# Shaping a minibinder for acetoacetate decarboxylase

The target is acetoacetate decarboxylase from Cyanophyceae. Its site is a largely hydrophobic surface of strands and neighboring loops.

Target sequence: MTYPPAPWYLYGNALVSFHLIDVEKARPLVPGDFEIVSVLPGKTFGALYLSVYEANSTLQYHELIVGAALVRYGNQIGTWISHIYVDDSDSLAGGRNIWGLPKEMAEFSWGDRTVSVMQGSRSLCQVDYGPAGLPLSLWGKSKISGDVFSGLDQDILLFTGNFEAQLRWVQCNLMIPPESPFTALHLGHPWLTIQMHDLAFTANAPTIVGQSSRP

Starting binder, 67 residues with two helices: NNKIINFVEFLAFAHEDLIEMLKDRIRDIEENGHRMDPEDARRELAESKEKLRLAKIFLKRLRELLQ

Modelled complex:
Amino acid sequence: MTYPPAPWYLYGNALVSFHLIDVEKARPLVPGDFEIVSVLPGKTFGALYLSVYEANSTLQYHELIVGAALVRYGNQIGTWISHIYVDDSDSLAGGRNIWGLPKEMAEFSWGDRTVSVMQGSRSLCQVDYGPAGLPLSLWGKSKISGDVFSGLDQDILLFTGNFEAQLRWVQCNLMIPPESPFTALHLGHPWLTIQMHDLAFTANAPTIVGQSSRP
Amino acid sequence: NNKIINFVEFLAFAHEDLIEMLKDRIRDIEENGHRMDPEDARRELAESKEKLRLAKIFLKRLRELLQ
């Protein structure tokens, strides 16, 4: 019921894979208010993000985010999150009511170099990663920011996520079974997979940037 | 708007760095009889070069879209 106000400060670690996604496969998951950005002929850009948020965080929980496409609204470009799963009910409520994100509850099983996400008896994905890949030459912490669009009622929202972490390149094997709600994206072999160590993630408060033309 | 450009520049940088590391790894295997087969590293090198090429096309497209 009660959830902390934005911004949220989330500390822990994460694994993120970046993908080229067929525009035709992303289109059904993206509202008509948005143009899907073709970054290469017939391809848009997306990501699958898995995180653990630990002590001193605004909330402690695990998260799976599927960014299905890079989209444009007006003169702004951001990610459209098609699927997002958490294992904390306050995170679910806050994500829905502050950011308009379609959070659902799921179960997370983090192993040494594996993560499995389930929703009841349905497997959402399984990731095996490593062993430790080639280290990136980026010693110390790096800062990465991204903008995310969402919808809440008739409002089109935009918010910035700020990530500060030690980054390492890793190889991963991403397995998305047919029963997964995002299997139709055909994510395939990632463009790049990164571990984020000592992550500090800030989910900034959203702003209203427009109104949906849909009822 | 510069956030996505900065991010794709990071992707390009990561692949430039991996390319150099893989070149050094192949050289070391060939000179020192490393137990790893250099063909895996050559495959990874070719893949990383292609991903870098695509990242540069991506950057060009983004810069056009954002002015």
């Amino acid at each position: 019921m009660t959830y902390p106000p934005a911004p949220w400060y989330l500390y822990g670690n994460a694994l993120v894979s970046f993908h080229l996604i067929d525009v035709e496969k992303a289109r059904p998951l993206v509202p008509g208010d948005f143009e899907i950005v073709s970054v290469l002929p017939g391809k848009t850009f997306g990501a699958l993000y898995l995180s653990v948020y630990e002590a001193n965080s605004t909330l402690q929980y695990h998260e799976l985010i599927v960014g299905a496409a890079l989209v444009r609204y007006g003169n702004q470009i951001g990610t459209w999150i098609s699927h997002i799963y958490v294992d904390d009910s306050d995170s679910l409520a806050g994500g829905r009511n502050i950011w308009g994100l379609p959070k659902e509850m799921a179960e997370f099983s983090w192993g040494d170099r594996t993560v499995s996400v389930m929703q009841g008896s349905r497997s959402l994905c399984q990731v095996d990663y490593g062993p430790a890949g080639l280290p990136l030459s980026l010693w110390g912490k790096s800062k990465i920011s991204g903008d995310v669009f969402s919808g809440l009622d008739q409002d089109i929202l935009l918010f910035t996520g700020n990530f500060e972490a030690q980054l390492r390149w890793v190889q991963c094997n991403l397995m998305i079974p047919p029963e997964s709600p995002f299997t139709a994206l055909h994510l395939g072999h990632p463009w790049l997979t990164i571990q984020m160590h000592d992550l500090a993630f800030t989910a900034n408060a959203p702003t209203i940037v427009g109104q949906s033309s849909r009822p | 708007n510069n956030k996505i450009i900065n991010f794709v520049e990071f992707l390009a940088f990561a692949h430039e760095d991996l390319i150099e590391m893989l070149k050094d790894r192949i050289r070391d295997i060939e000179e020192n009889g490393h137990r790893m087969d250099p063909e895996d590293a050559r495959r990874e090198l070719a893949e990383s070069k292609e991903k870098l090429r695509l990242a540069k096309i991506f950057l060009k497209r983004l810069r056009e879209l954002l002015q």

All structures and outcomes are computed, not measured, with each effect drawn from comparing predicted interfaces. Each design adds swaps to the baseline, the best binder so far.

## The helices around the target's tryptophan

Is K51M with F58L affinity-enhancing, affinity-reducing or neutral? Binder Lys51 hydrogen-bonds to target Pro190 and Trp191, while Phe58 rests against target Val39, Phe45, Leu70 and Trp191. The pair is predicted to be strongly affinity-reducing. No reliable pose emerges, and neither swap can be blamed alone.

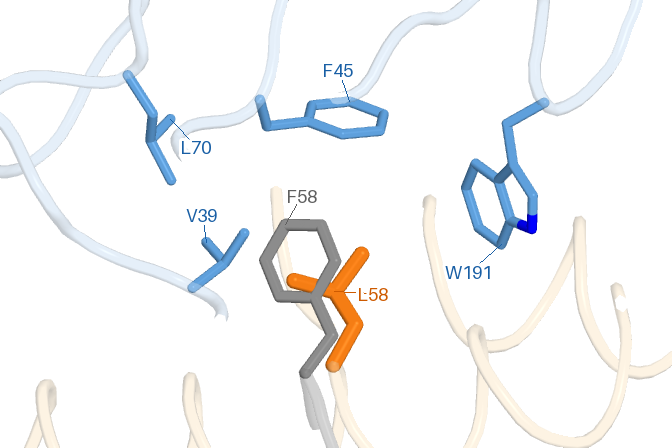
F58L beside target Val39, Phe45, Leu70 and Trp191, with the old side chain gray, the new orange and the target blue. Throughout, dashed lines are the polar contacts of just the one model drawn; the text goes by what most predictions agree on, which may be fewer bonds.

Is H15R with R25K a gain, a loss or neutral? In the binder's first helix, His15 hydrogen-bonds to target Trp191's backbone, and Arg25 has no lasting contact. It is a predicted loss. Arg15 leans on the tryptophan without that bond, which may explain why the pose shifts.

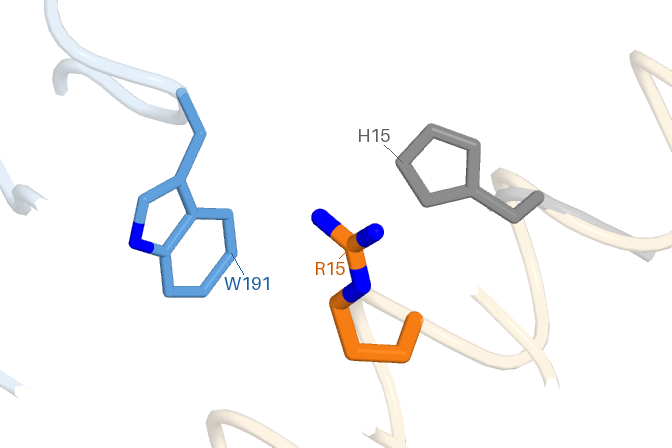
H15R by target Trp191, with the old binder laid onto the new pose.

If we introduce D17I and F58I, does binding go down? Binder Asp17 hydrogen-bonds to target Ser137, and Phe58 occupies the patch around target Phe45. No, predicted binding goes up, and this becomes the baseline. Ile17 meets target Leu134, while Ile58 trades target Leu70 for Leu40. Both plausibly suit their greasy surroundings.

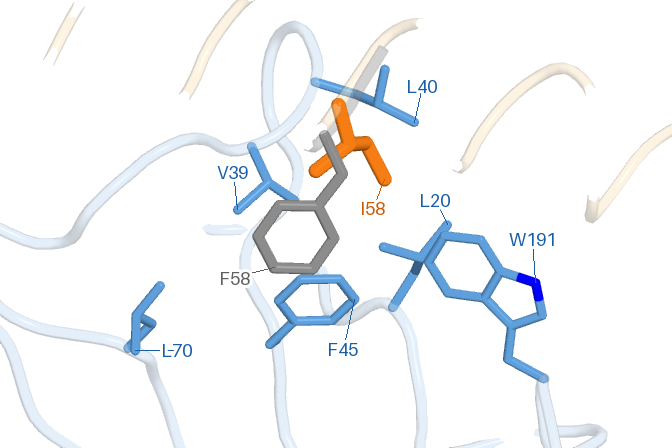
F58I among target Val39, Leu40, Phe45 and Trp191.

Does E47N with K51M improve affinity? Binder Glu47 has no steady partner, while Lys51 bonds to target Pro190's backbone and lies against Trp191. No, predicted affinity drops. Asn47 grazes target His189. Met51 keeps the tryptophan contact but cannot donate lysine's hydrogen bond, a likely cost.

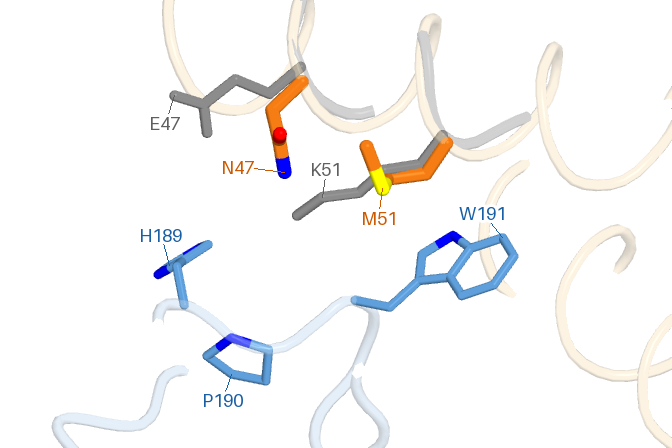
K51M and E47N near target His189, Pro190 and Trp191.

## The strand edge and the hydrophobic face

How should I5M, I58M and L62R together be classified? Binder Ile5 is unengaged, Ile58 covers the target's Phe45 patch, and Leu62 brushes target Val37 and Val39. They are predicted to enhance affinity and are carried forward. In a shifted pose, Met5 pairs backbone to backbone with target Lys143 and Ser145, Met58 also reaches target Leu20, and Arg62 has no steady partner. The strand pairing may help anchor the binder.

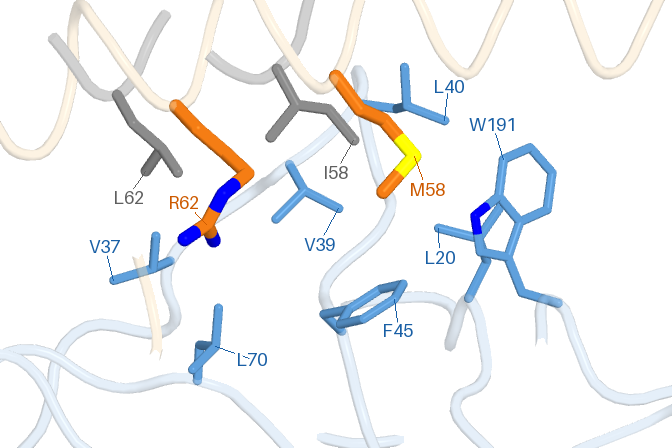
I58M and L62R near target Leu20, Val37, Val39 and Phe45.

Do A14D, L54V and A55F bring a gain, a loss or neither? Binder Ala14 and Ala55 graze target Trp169 and Trp191 respectively, and Leu54 contacts target Leu40 and Trp191. The prediction is a large loss. The pose moves, with Asp14 against target Leu136, Phe55 against target Trp191 and Leu192, and Val54 keeping its partners. Charge and added bulk probably fit this nonpolar face poorly.

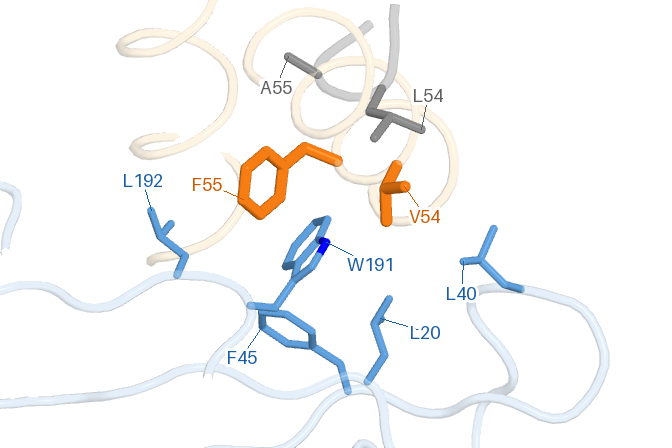
L54V and A55F near target Leu40, Trp191 and Leu192, with the old binder laid onto the new pose.

Does binding fall with M5I, K51I and R61S? Binder Met5 pairs with the target strand, while Lys51 and Arg61 bond to the backbones of target Trp191 and Val39. Yes, predicted binding drops sharply. There is no dependable pose to inspect, though removing two hydrogen-bonding side chains is a plausible cause.

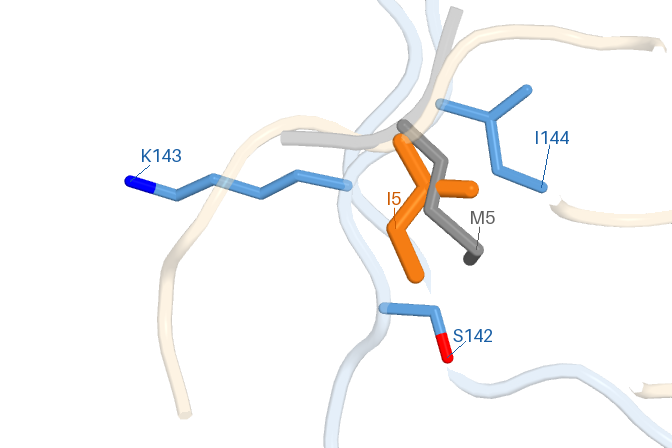
M5I beside target Ser142, Lys143 and Ile144.

Could F7I, F10P and R61D improve affinity? Binder Phe7 contacts target Phe18, Leu70 and Ser145; Phe10 nestles among target Phe18, Leu136, Ile144, Leu167 and Ile194; and Arg61 bonds to target Val39. No, computed affinity falls steeply. Ile7 keeps only Leu70, Pro10 only Ile144, and Asp61 merely skims Val39. The pose shifts and the strand pairing goes, perhaps because proline distorts the first helix and underfills the pocket.

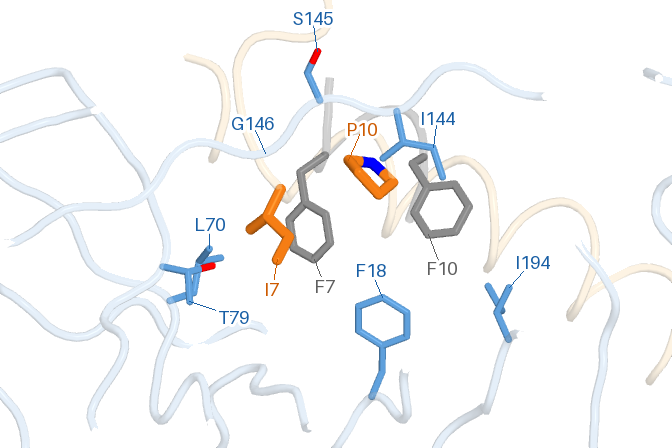
F7I and F10P near target Phe18, Leu70, Ile144 and Ile194.

Are F10I, R61G and L66P together enhancing, reducing or neutral? Binder Phe10 fills that pocket, Arg61 holds target Val39's backbone, and Leu66 has no regular contact. They are predicted to reduce affinity greatly. No trustworthy pose results, possibly because the ring is lost and both glycine and proline destabilize helices.

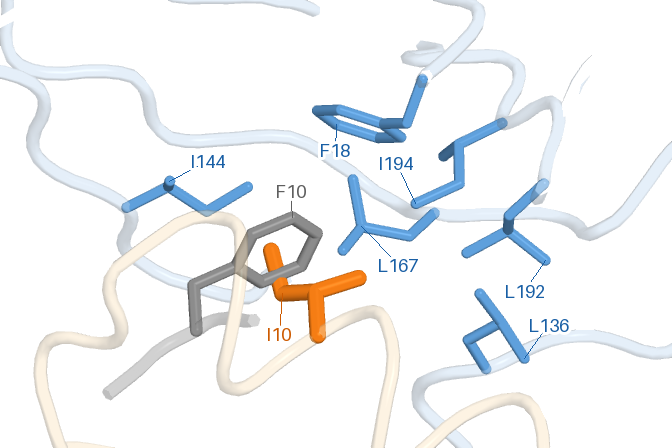
F10I among target Phe18, Leu136, Ile144, Leu167 and Ile194.

Would you label L11M, A14L and K51M a gain, a loss or neutral? Binder Leu11 touches target Phe45, Ala14 just reaches target Trp169, and Lys51 bonds to target Trp191. This is a large predicted loss, with no convincing pose. Crowding along the first helix or the missing lysine bond could be responsible.

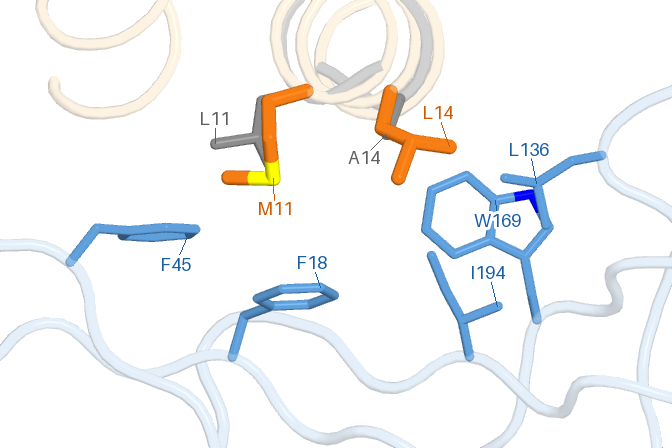
A14L and L11M near target Phe18, Phe45 and Trp169, with the variant laid onto the baseline's pose.

## The binder's opening loop and helix faces

So if we introduce N2G and M58I, does binding go down? Binder Asn2 brushes target Lys143, and Met58 spans the patch from target Leu20 to Trp191. No, predicted binding holds about steady, and the baseline stays. Gly2 still brushes the lysine, while Ile58 loses only Leu20, suggesting that contact is dispensable.

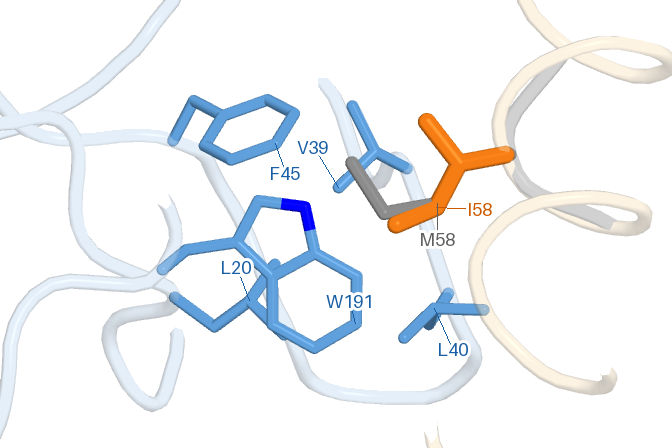
M58I among target Leu20, Val39, Leu40, Phe45 and Trp191.

Can F7L with L18D improve affinity? Binder Phe7 lies on target Phe18 and Leu70, while Leu18 lightly contacts target Trp169, Trp191 and Leu192. No, modelled affinity drops a long way. Leu7 retains Phe18 and the backbone bond to target Ser145, while Asp18 only grazes Trp191. Nearby binder residues 13, 15 and 17 lose contacts, perhaps because a carboxylate unsettles this oily region.

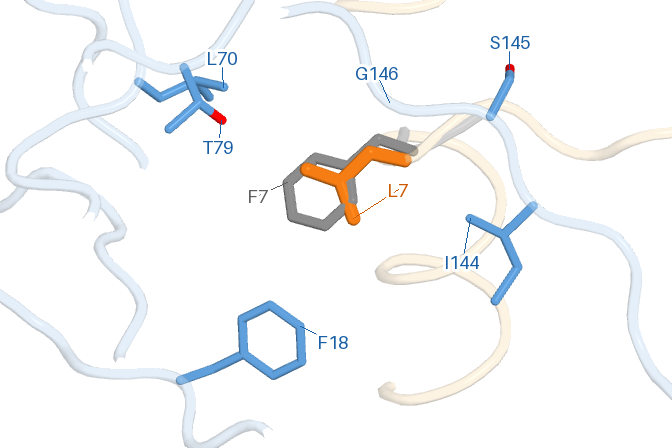
F7L beside target Phe18, Leu70 and Ser145.

Do N2H, M5Y and M58L enhance affinity, reduce it or leave it alone? Binder Asn2 skims target Lys143, Met5 pairs with the strand, and Met58 fills the target's Phe45 patch. They reduce predicted affinity. His2 and Tyr5 preserve the old contacts, but Leu58 misses target Leu20 and Trp191. Losing the tryptophan, which isoleucine kept, may matter.

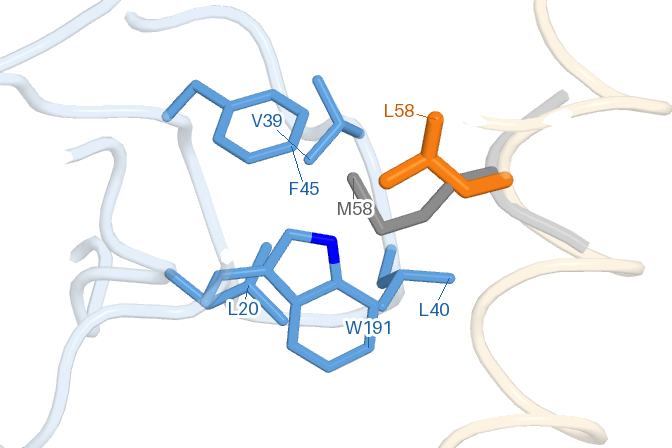
M58L among target Leu20, Phe45 and Trp191.

Is F7L with R62L a gain, a loss or neutral? Binder Phe7 touches target Phe18 and Leu70, and Arg62 has no stable contact. It is a predicted gain and becomes the baseline. Leu7 keeps the backbone bond to target Ser145 without the ring's packing, and Leu62 grazes target Val39. These contacts do not explain the gain, but it points to L18D as the likelier culprit earlier.

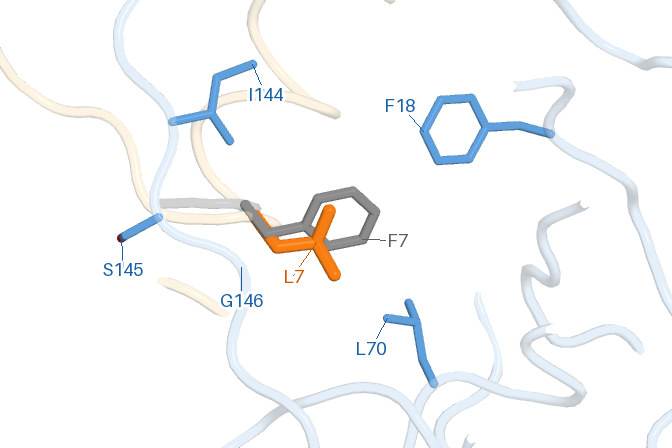
F7L near target Phe18, Leu70, Ile144 and Ser145.

Does binding go down with M5E and L7P? Binder Met5 makes backbone bonds to target Lys143 and Ser145, and Leu7 to Ser145. Yes, predicted binding drops. Both new residues touch the target only lightly, and the pairing slips to binder Asn2 and Ile4. Proline lacks a backbone NH, which may force this change of register.

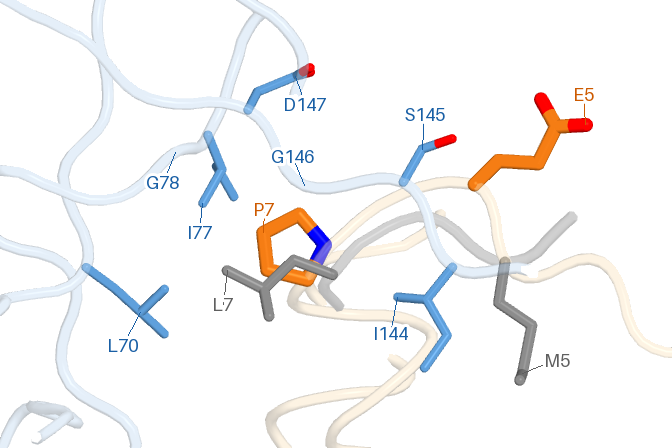
L7P and M5E near target Ile77, Ser145 and Asp147.

## The whole interface

The best design carries I5M, F7L, D17I and F58M, and is predicted to bind far better than the start, with a confidently modelled interface.

Final sequence: NNKIMNLVEFLAFAHEILIEMLKDRIRDIEENGHRMDPEDARRELAESKEKLRLAKIMLKRLRELLQ

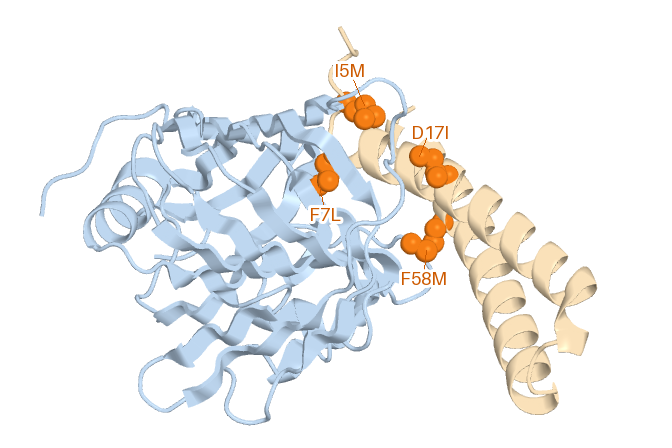
The final complex, with the target pale blue, the binder pale orange and side chains that differ from the start as orange spheres.

The predictions favor backbone pairing from binder positions 5 and 7 to target Lys143 and Ser145, with leucine sufficient at 7. For packing, they favor phenylalanine at binder position 10, nonpolar residues at 11, 17 and 18, small ones at 14 and 55, and methionine or isoleucine at 58. They also favor keeping binder His15, Lys51 and Arg61 as hydrogen-bonding partners. Prolines at 7 or 10 and acidic residues at 14 or 18 look best avoided. Because every design combines swaps, each single-position preference remains an inference.